# Swaps in an antibody Fv against SecC

The target was the bacterial zinc chelation protein SecC, or possibly one domain of it. The site combined a helix bearing both acidic and hydrophobic side chains, a largely hydrophobic strand, and a basic loop.

Target sequence: MGVAKLGTKRRPAVVRVRTEERAMEILDLCNEHGIQVIIGIEPDEQENISDVERILSKPAPAKAPPRVGRNDYCPCGSGKKYKKCCARLAPGA

Starting Fv: VH: QVQLVQSGAEVKKPGASVKVSCKAFGYDFTSYHLHWVRQAPGQGLEWVGWIRPKNGNTNYAQKFQGRVTMTRDTSISTAYMELSRLRSDDTAVYYCARLGFSGSSSNIWGQGTMVTVSS VL: DIQMTQSPSSVSASVGDRVTIACRASESVYFLLNWYQQRPGKAPQLLIYAISKLASGVPSRFSGSGSGTDFTLTINSLQPEDFATYYCQQNFDFPFTFGGGTKLEIK

Backbone model:
Amino acid sequence: MGVAKLGTKRRPAVVRVRTEERAMEILDLCNEHGIQVIIGIEPDEQENISDVERILSKPAPAKAPPRVGRNDYCPCGSGKKYKKCCARLAPGA
Amino acid sequence: QVQLVQSGAEVKKPGASVKVSCKAFGYDFTSYHLHWVRQAPGQGLEWVGWIRPKNGNTNYAQKFQGRVTMTRDTSISTAYMELSRLRSDDTAVYYCARLGFSGSSSNIWGQGTMVTVSS
Amino acid sequence: DIQMTQSPSSVSASVGDRVTIACRASESVYFLLNWYQQRPGKAPQLLIYAISKLASGVPSRFSGSGSGTDFTLTINSLQPEDFATYYCQQNFDFPFTFGGGTKLEIK
């Protein structure tokens, strides 16, 4: 029963920009990062690219396995739950 | 005044390559993606790929991956599409086009370049 | 690849008639659906974008509707200059595929 991940084909990022030129910049950025995006051009509205900003904000390192829930067992093989084992050692990456 | 002008018709043998040019007039060439679309005689439109002239980044339809190369020379506002290892079913009119996200003011098509592949 | 299926492949109609053309996507393309008009020997021209928005200079007798996977182009009060082939295209996911086209012939 999972909700589709933001920035995918089933749940694309939705952004609003003011110009065609800006739309092409955002599309290039999204292509670079594998983000599926729908771009609206609305010259009279403030730009809103928060969906893209949220996807690109400080994620776990690229090599990290899928995020482990705090009550899941740690993938390191210690037999402990993730919150009691490896979660303390992630220095922002 | 805004227009895309393409190179002339080409006749090629199977196995050869063709390079079609597309020169932009009247707008900032580097500000818009440029698409290539082809149409075989009596058939529909087929998207080949695009290039961003600012940085040269491309995206090709899978069908053409490995046979198509899109490039540009920004100093003369010109894009190129090269298709290699030609075969008879590559016979088509090849269009370059500036296609926008929200439509009308961004939609400019070249006149088309007929490429005929025959022995 | 998202497949776009148009129907009918051709239609004959008289000046003044109302004509509808259908386009179906193999999966949702949201609102990213365009219609093009192509006259014989000419490059295509954008007619409608975002399902229902008329491109600049397009007469109001053209309209588009639909959602998600099922889309319709309507020409009210057909005129002689509307003799052309019409294509839908999705621009949601690469490759930006076109429908097979609908040739409109004037009786």

On the target, the helix presented residues from Glu20 to Asn31, the strand ran from Val37 to Ile41 just after Gln36, and the loop spanned Lys9 to Pro12. Binder residues carry H: or L: for the heavy or light chain, and unprefixed residues belong to the target. Numbering is sequential along each chain and follows no antibody scheme.

All structures and effects on binding described here were predicted by computer, and none was measured at the bench. A script chose the swaps and applied each trial to the best design so far, called the template.

## Trial 1: L:E27D

L:Glu27, in CDR-L1, formed a salt bridge with Lys9. With aspartate in its place, predicted affinity was essentially flat, and the template stayed. The shorter acid found no lasting partner, and H:Tyr32 lost its packing against Met24. A direct salt bridge here seemed dispensable, at least while the negative charge remained.

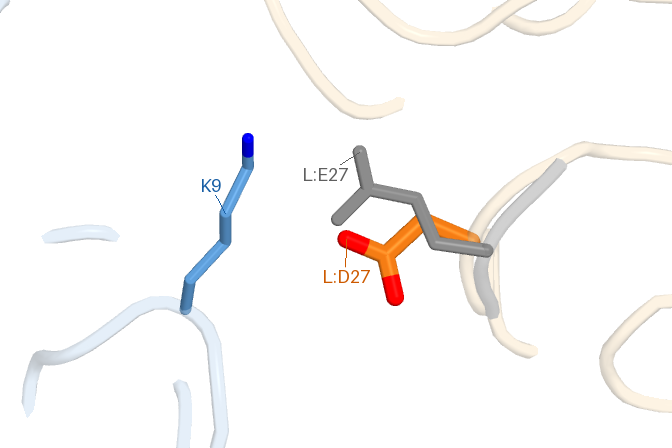
L:E27D near Lys9, with the old binder laid onto the new pose, the old side chain in gray, the new one in orange and the target in blue. In every panel, a dashed line is a polar contact in that particular model; the text counts only contacts that most of the models share.

## Trial 2: H:F101S/H:S106R

Both swaps fell in CDR-H3, where H:Phe101 lay against Glu20, Ala23, Met24, Leu27 and Ile39, and H:Ser106 grazed Glu20. In silico, affinity declined relative to the template, and the pair was dropped. The variant could not be placed reliably on the target. Removing a ring that bridged helix and strand was a plausible cause, but the bulky new arginine may also have contributed.

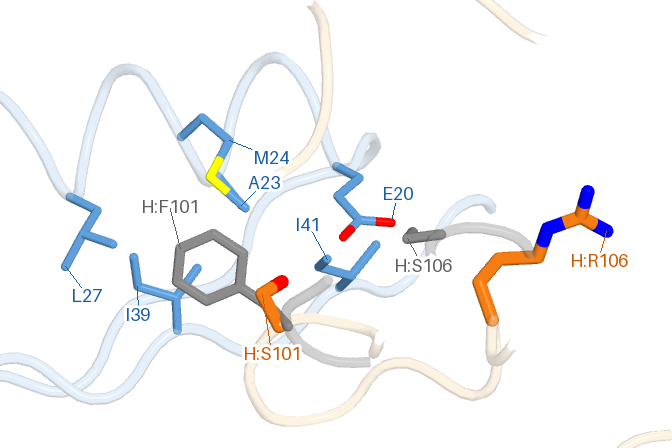
H:F101S/H:S106R with target residues Glu20, Ala23, Met24, Leu27, Ile39 and Ile41.

## Trial 3: L:F92K

L:Phe92, in CDR-L3, packed against Lys9, Pro12, Gln36 and Ile38, and its backbone hydrogen-bonded to Gln36. In the model, lysine appeared to leave the Fv far worse at binding, and it was not kept. No trustworthy pose emerged. The swap probably stripped a broad nonpolar surface from Pro12 and Ile38 while bringing a positive charge close to Lys9.

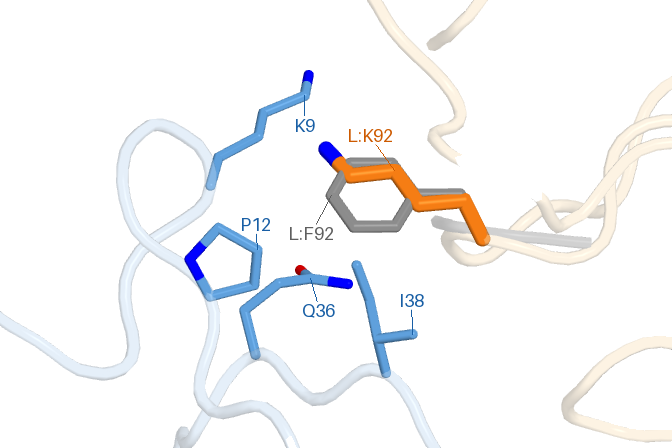
L:F92K laid onto the earlier design's pose, with Lys9, Pro12, Gln36 and Ile38.

## Trial 4: L:Y30V

L:Tyr30, in CDR-L1, hydrogen-bonded to the backbone of Lys9 and Arg10 and rested on Pro12 and Ile38. With valine, the interface was predicted to become much weaker, so the tyrosine stayed. The variant's placement was too uncertain to read contacts from. A short, branched side chain presumably could neither span the nonpolar patch nor replace the hydrogen bonds to the loop.

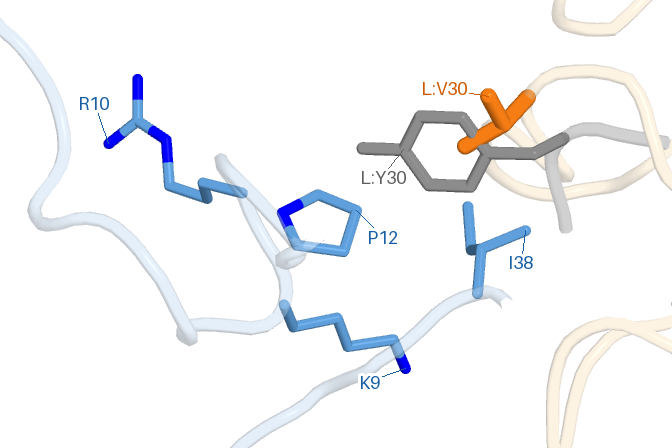
L:Y30V with target residues Lys9, Arg10, Pro12 and Ile38.

## Trial 5: L:F94T

L:Phe94, in CDR-L3, only brushed Asn31. Against the template, the threonine variant's computed binding came out worse, and it was set aside. It gave no dependable pose, and so faint an original contact did not explain the loss. The ring may have supported the surrounding binder loops.

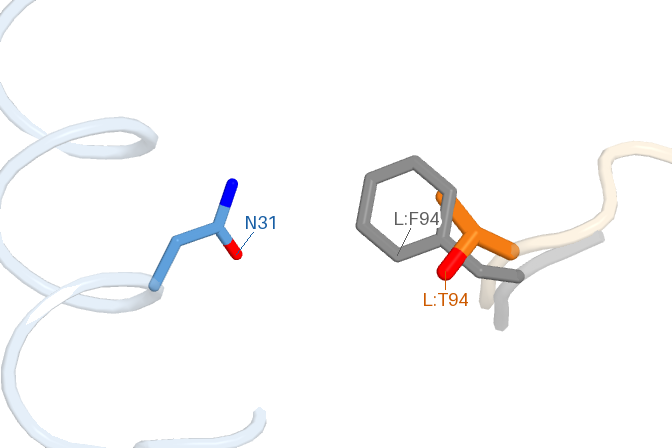
L:F94T laid onto the earlier design's pose, beside Asn31.

## Trial 6: H:N57K

H:Asn57, in CDR-H2, had no consistent contact with the target. With lysine there, predicted affinity went up, and the variant became the template. H:Lys57 just reached Glu32, while across the interface L:Asp93 gained packing against Gln36. Such light contact suggested a general attraction between the added positive charge and the acidic helix more than a fixed ion pair.

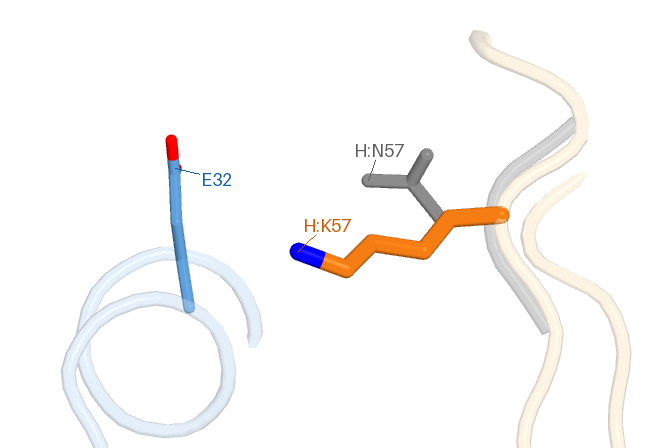
H:N57K near Glu32, with the old binder laid onto the new pose.

## Trial 7: L:F31L

In the new template, L:Phe31 of CDR-L1 touched Ile38, along with Cys76 and Cys86 in the target's C-terminal region. In silico, the leucine variant's affinity was on par with the template, which was retained. L:Leu31 leaned on Leu89 instead, and L:Asp93 lost its packing against Gln36. The position apparently accepted another hydrophobic side chain and did not need a ring.

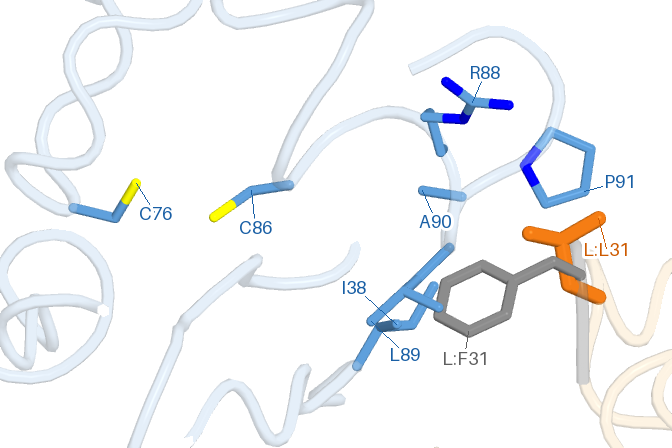
L:F31L with target residues including Ile38, Cys76, Cys86 and Leu89.

## Trial 8: H:F101R

H:Phe101 sat against Ala23, Leu27 and Ile39 in this template. In the model, arginine left the Fv worse at binding, and phenylalanine was kept. H:Arg101 held on to Leu27 alone, and the binder's H:Asp28 came close to the like-charged Glu21 of the target. The nonpolar surface between helix and strand probably suited a ring better than a charged group, a reading also consistent with the earlier pair that put serine here.

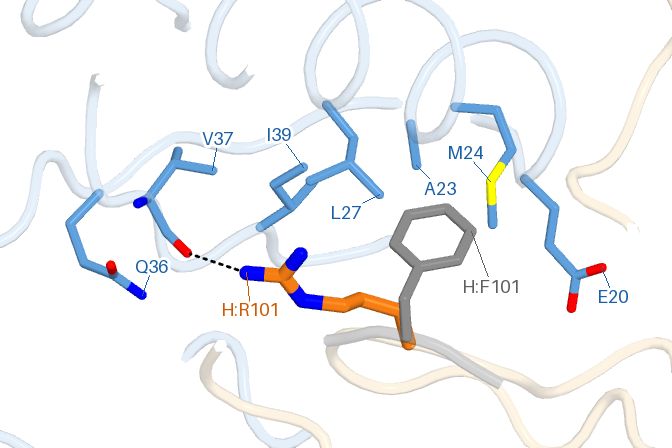
H:F101R with target residues including Ala23, Met24, Leu27 and Ile39.

## Trial 9: L:Y30I

L:Tyr30 now hydrogen-bonded to the Lys9 backbone and contacted Pro12, Ile38, Leu89 and Ala90. With isoleucine, the modelled interface became far weaker, and the swap was discarded. No convincing complex was obtained. As with valine, hydrophobicity alone seemed insufficient without tyrosine's reach, flat ring and hydroxyl.

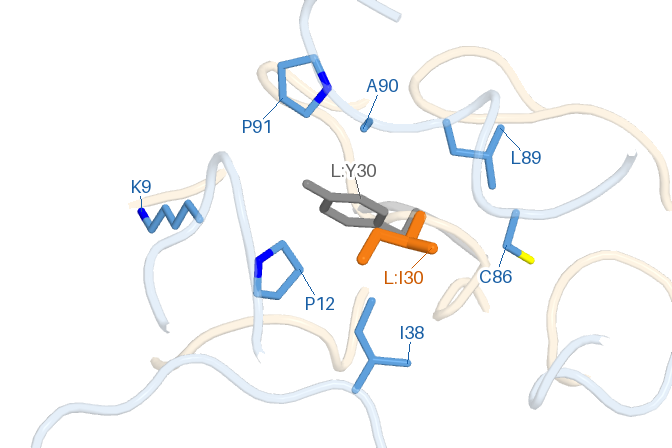
L:Y30I laid onto the earlier design's pose, with target residues including Lys9, Pro12, Ile38, Leu89 and Ala90.

## Trial 10: H:S102A/L:Y30F

This trial removed two hydroxyls. H:Ser102, in CDR-H3, packed against Ile39 and hydrogen-bonded to its backbone, while L:Tyr30 bonded to the Lys9 backbone and covered the patch around Pro12. Compared with the template, predicted binding was worse, and neither swap was carried forward.

H:Ala102 still touched Ile39, and L:Phe30 still covered Pro12 and Ile38, but both hydrogen bonds were gone. Packing of L:Phe92 on Lys9 and of L:Asp93 on Gln36 also disappeared, although Glu20 gained packing from H:Phe101 and a hydrogen bond from H:Ser106. The missing bonds to the target backbone were a likely cause, but the cost could not be assigned to either swap.

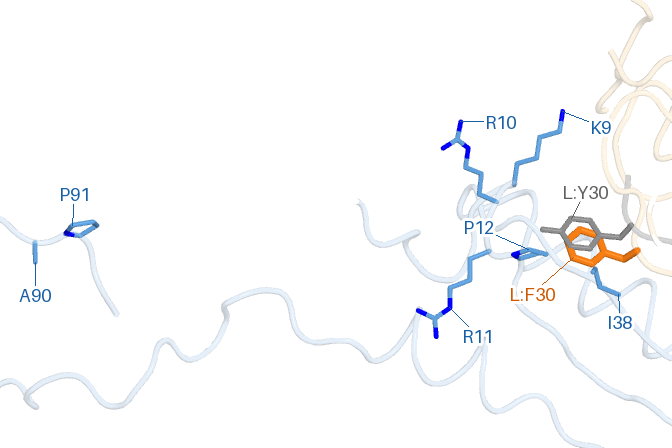
L:Y30F with target residues including Lys9, Arg10, Pro12 and Ile38.

## Trial 11: L:E27A

L:Glu27 lay along Lys9 and formed a salt bridge with it. With alanine, predicted affinity went down, so glutamate remained. L:Ala27 made no persistent contact, L:Phe92 and L:Asp93 both lost packing against Lys9, and L:Asp93 also came away from Gln36. Aspartate had lost the salt bridge without an evident penalty, albeit in an earlier template. Negative charge near the basic loop may therefore have mattered more than the particular ion pair.

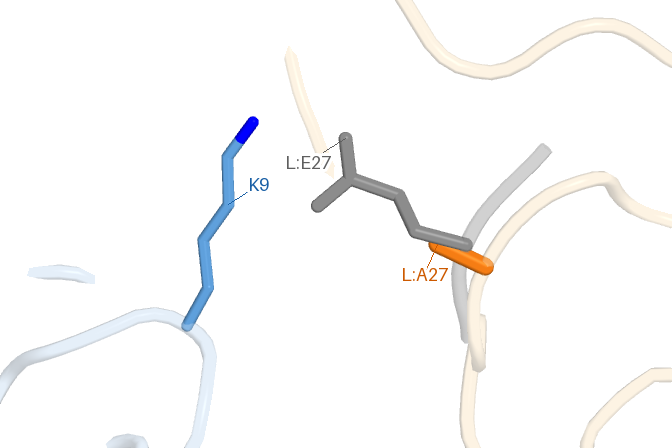
L:E27A beside the target's Lys9.

## Trial 12: L:Y30K

Lysine replaced L:Tyr30, which bonded to the Lys9 backbone and lay against Pro12, Ile38, Leu89 and Ala90. In the model, this left the Fv much poorer at binding, and the template was unchanged. The pose could not be established. Lysine offered length but no ring, and its charge was probably unwelcome beside Lys9 and Arg10. Together with valine and isoleucine, it pointed to a need for an aromatic side chain here.

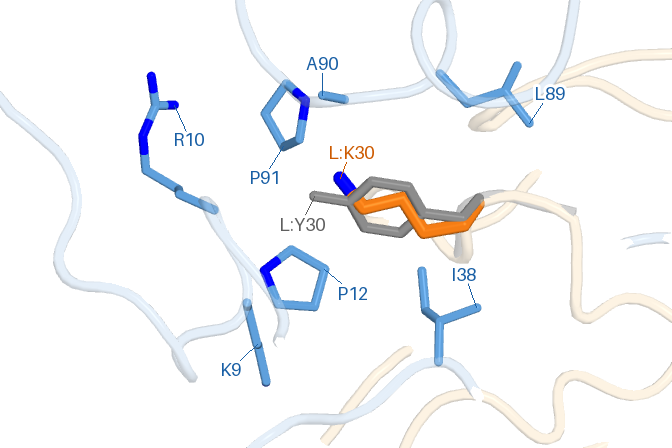
L:Y30K laid onto the earlier design's pose, with target residues including Lys9, Arg10, Pro12 and Ile38.

## Trial 13: H:R52H

H:Arg52, in CDR-H2, packed against the target's Asp28 and formed a salt bridge with it. With histidine, the interface was predicted to weaken, and arginine stayed. The pose shifted, with H:His52 touching Met24 and Asp28 and hydrogen-bonding to the latter, while H:Lys54 gained a salt bridge to Glu21. These contacts apparently did not compensate for exchanging a long, positive side chain for a shorter, mostly neutral one beside the acidic helix.

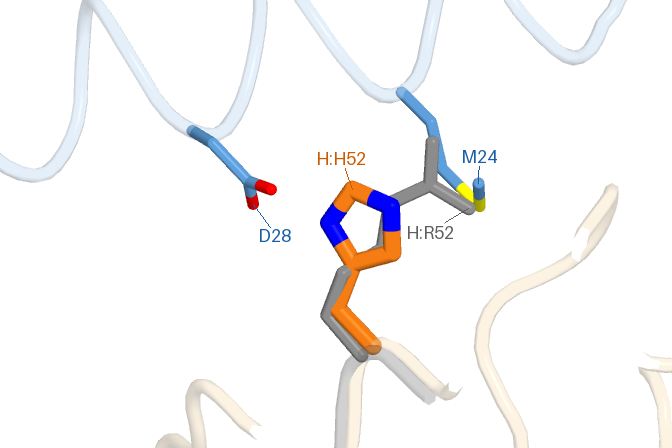
H:R52H near the target's Met24 and Asp28, with the old binder laid onto the new pose.

## Trial 14: L:D93S

L:Asp93, in CDR-L3, packed against Lys9 and Gln36 and made a salt bridge with Lys9. Set against the template, the serine variant's computed binding was far better, and it became the new template. L:Ser93 gave up the salt bridge and hydrogen-bonded to Gln36. With L:Glu27 already paired to Lys9, a second carboxylate may have earned too little to repay the cost of shedding its water. A small, neutral hydroxyl plausibly suited the glutamine amide better.

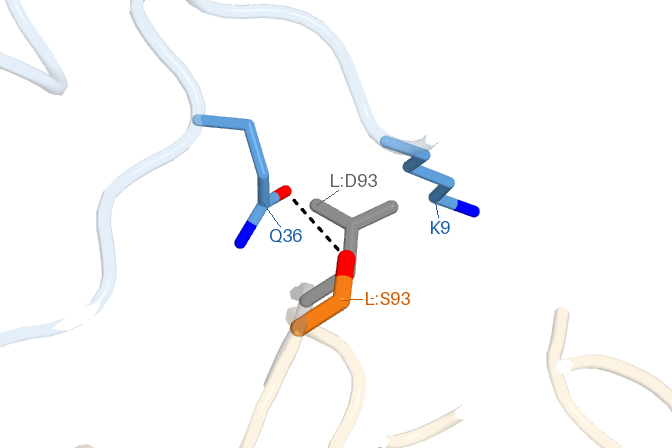
L:D93S with target residues Lys9 and Gln36.

## Trial 15: H:H33W

H:His33, in CDR-H1, rested on Met24 and Leu27 and hydrogen-bonded to the target's Asp28. In silico, the tryptophan variant's affinity fell below the template's, and it was not adopted. H:Trp33 kept those contacts and added packing against Asp28 and Asn31. Elsewhere, H:Trp50 gained packing on Asn31, H:Phe101 gained it on Ala23, and H:Arg52 paired with Glu32, while H:Arg98 lost a salt bridge to Glu20.

The contacts did not readily explain the decline. The lost bridge, or strain from fitting the larger ring, may have outweighed the gains.

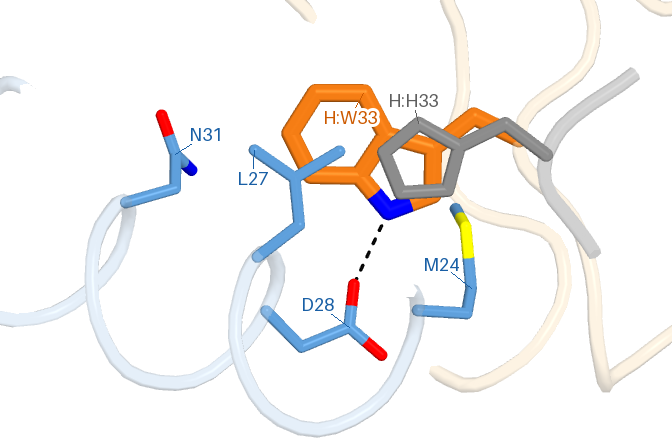
H:H33W with target residues Met24, Leu27, Asp28 and Asn31.

## Trial 16: H:W50Y/H:S102T

H:Trp50, in CDR-H2, made only glancing contact with Asn31, while H:Ser102 packed against Ile38 and Ile39 and hydrogen-bonded to the Ile39 backbone. With tyrosine and threonine in their respective places, predicted affinity rose, and both swaps entered the template.

H:Tyr50 lay against Leu27 and hydrogen-bonded to Asn31, whereas H:Thr102 only skimmed Ile39 and Ile41. The pose shifted, and H:Arg52 gained a salt bridge to Glu21 and packing against Met24 and Glu25. H:His33 lost its contacts with Leu27 and Asp28, and H:Arg98 lost its bridge to Glu20. The tyrosine's new bond and the reseating along the helix may both have helped, but neither swap was tested alone.

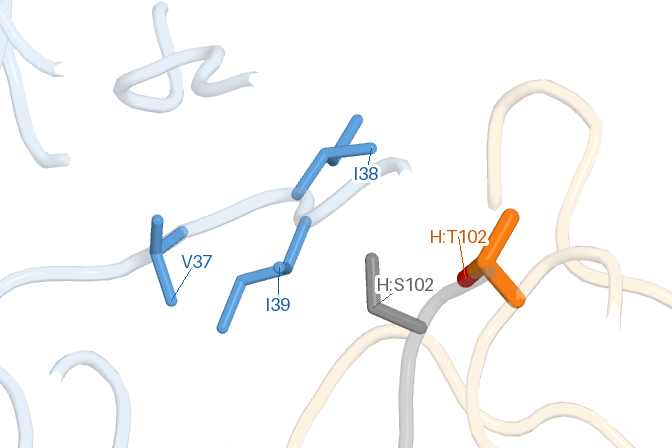
H:S102T with target residues Val37, Ile38 and Ile39.

## The resulting design: H:W50Y/H:N57K/H:S102T/L:D93S

The best design overall carried these four swaps. Its predicted binding was far better than that of the starting Fv, and its interface was modelled with confidence.

Final Fv: VH: QVQLVQSGAEVKKPGASVKVSCKAFGYDFTSYHLHWVRQAPGQGLEWVGYIRPKNGKTNYAQKFQGRVTMTRDTSISTAYMELSRLRSDDTAVYYCARLGFTGSSSNIWGQGTMVTVSS VL: DIQMTQSPSSVSASVGDRVTIACRASESVYFLLNWYQQRPGKAPQLLIYAISKLASGVPSRFSGSGSGTDFTLTINSLQPEDFATYYCQQNFSFPFTFGGGTKLEIK

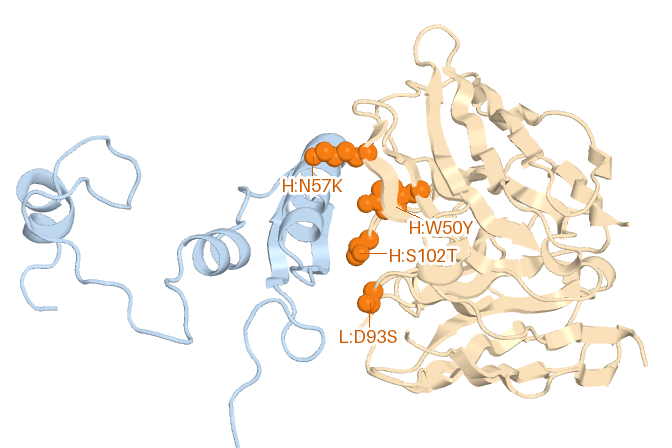
The whole final complex, with the target in pale blue, the binder in pale orange and the side chains of H:W50Y/H:N57K/H:S102T/L:D93S as orange spheres.

## What this target wants from a binder

The predictions favored an interface carried by aromatic side chains. L:Tyr30 and L:Phe92 covered Pro12 and Ile38, with the tyrosine also bonding to the backbone of the basic loop, and H:Phe101 spanned the nonpolar surface between helix and strand. Phenylalanine was also preferred to threonine at L:94, where it finally rested on Leu27, whereas L:31 tolerated leucine.

Around these rings, the predictions favored positive side chains toward the acidic helix, namely H:Arg52 in direct salt bridges and H:Lys57 probably acting at longer range. Near Lys9 they favored an acid at L:27 but a small, neutral serine at L:93, bonded to Gln36. H:Tyr50, which reached Leu27 and Asn31, was supported only in combination with H:Thr102.

The predictions argued against aliphatic or positive replacements for L:Tyr30, positive charge at L:92 or H:101, and removing the hydroxyls at L:30 and H:102 together. They also disfavored alanine at L:27, histidine at H:52 and tryptophan at H:33. Extra contact was an unreliable guide to predicted affinity, since tryptophan at H:33 touched more of the target and fared worse, while serine at L:93 gave up a salt bridge and fared far better.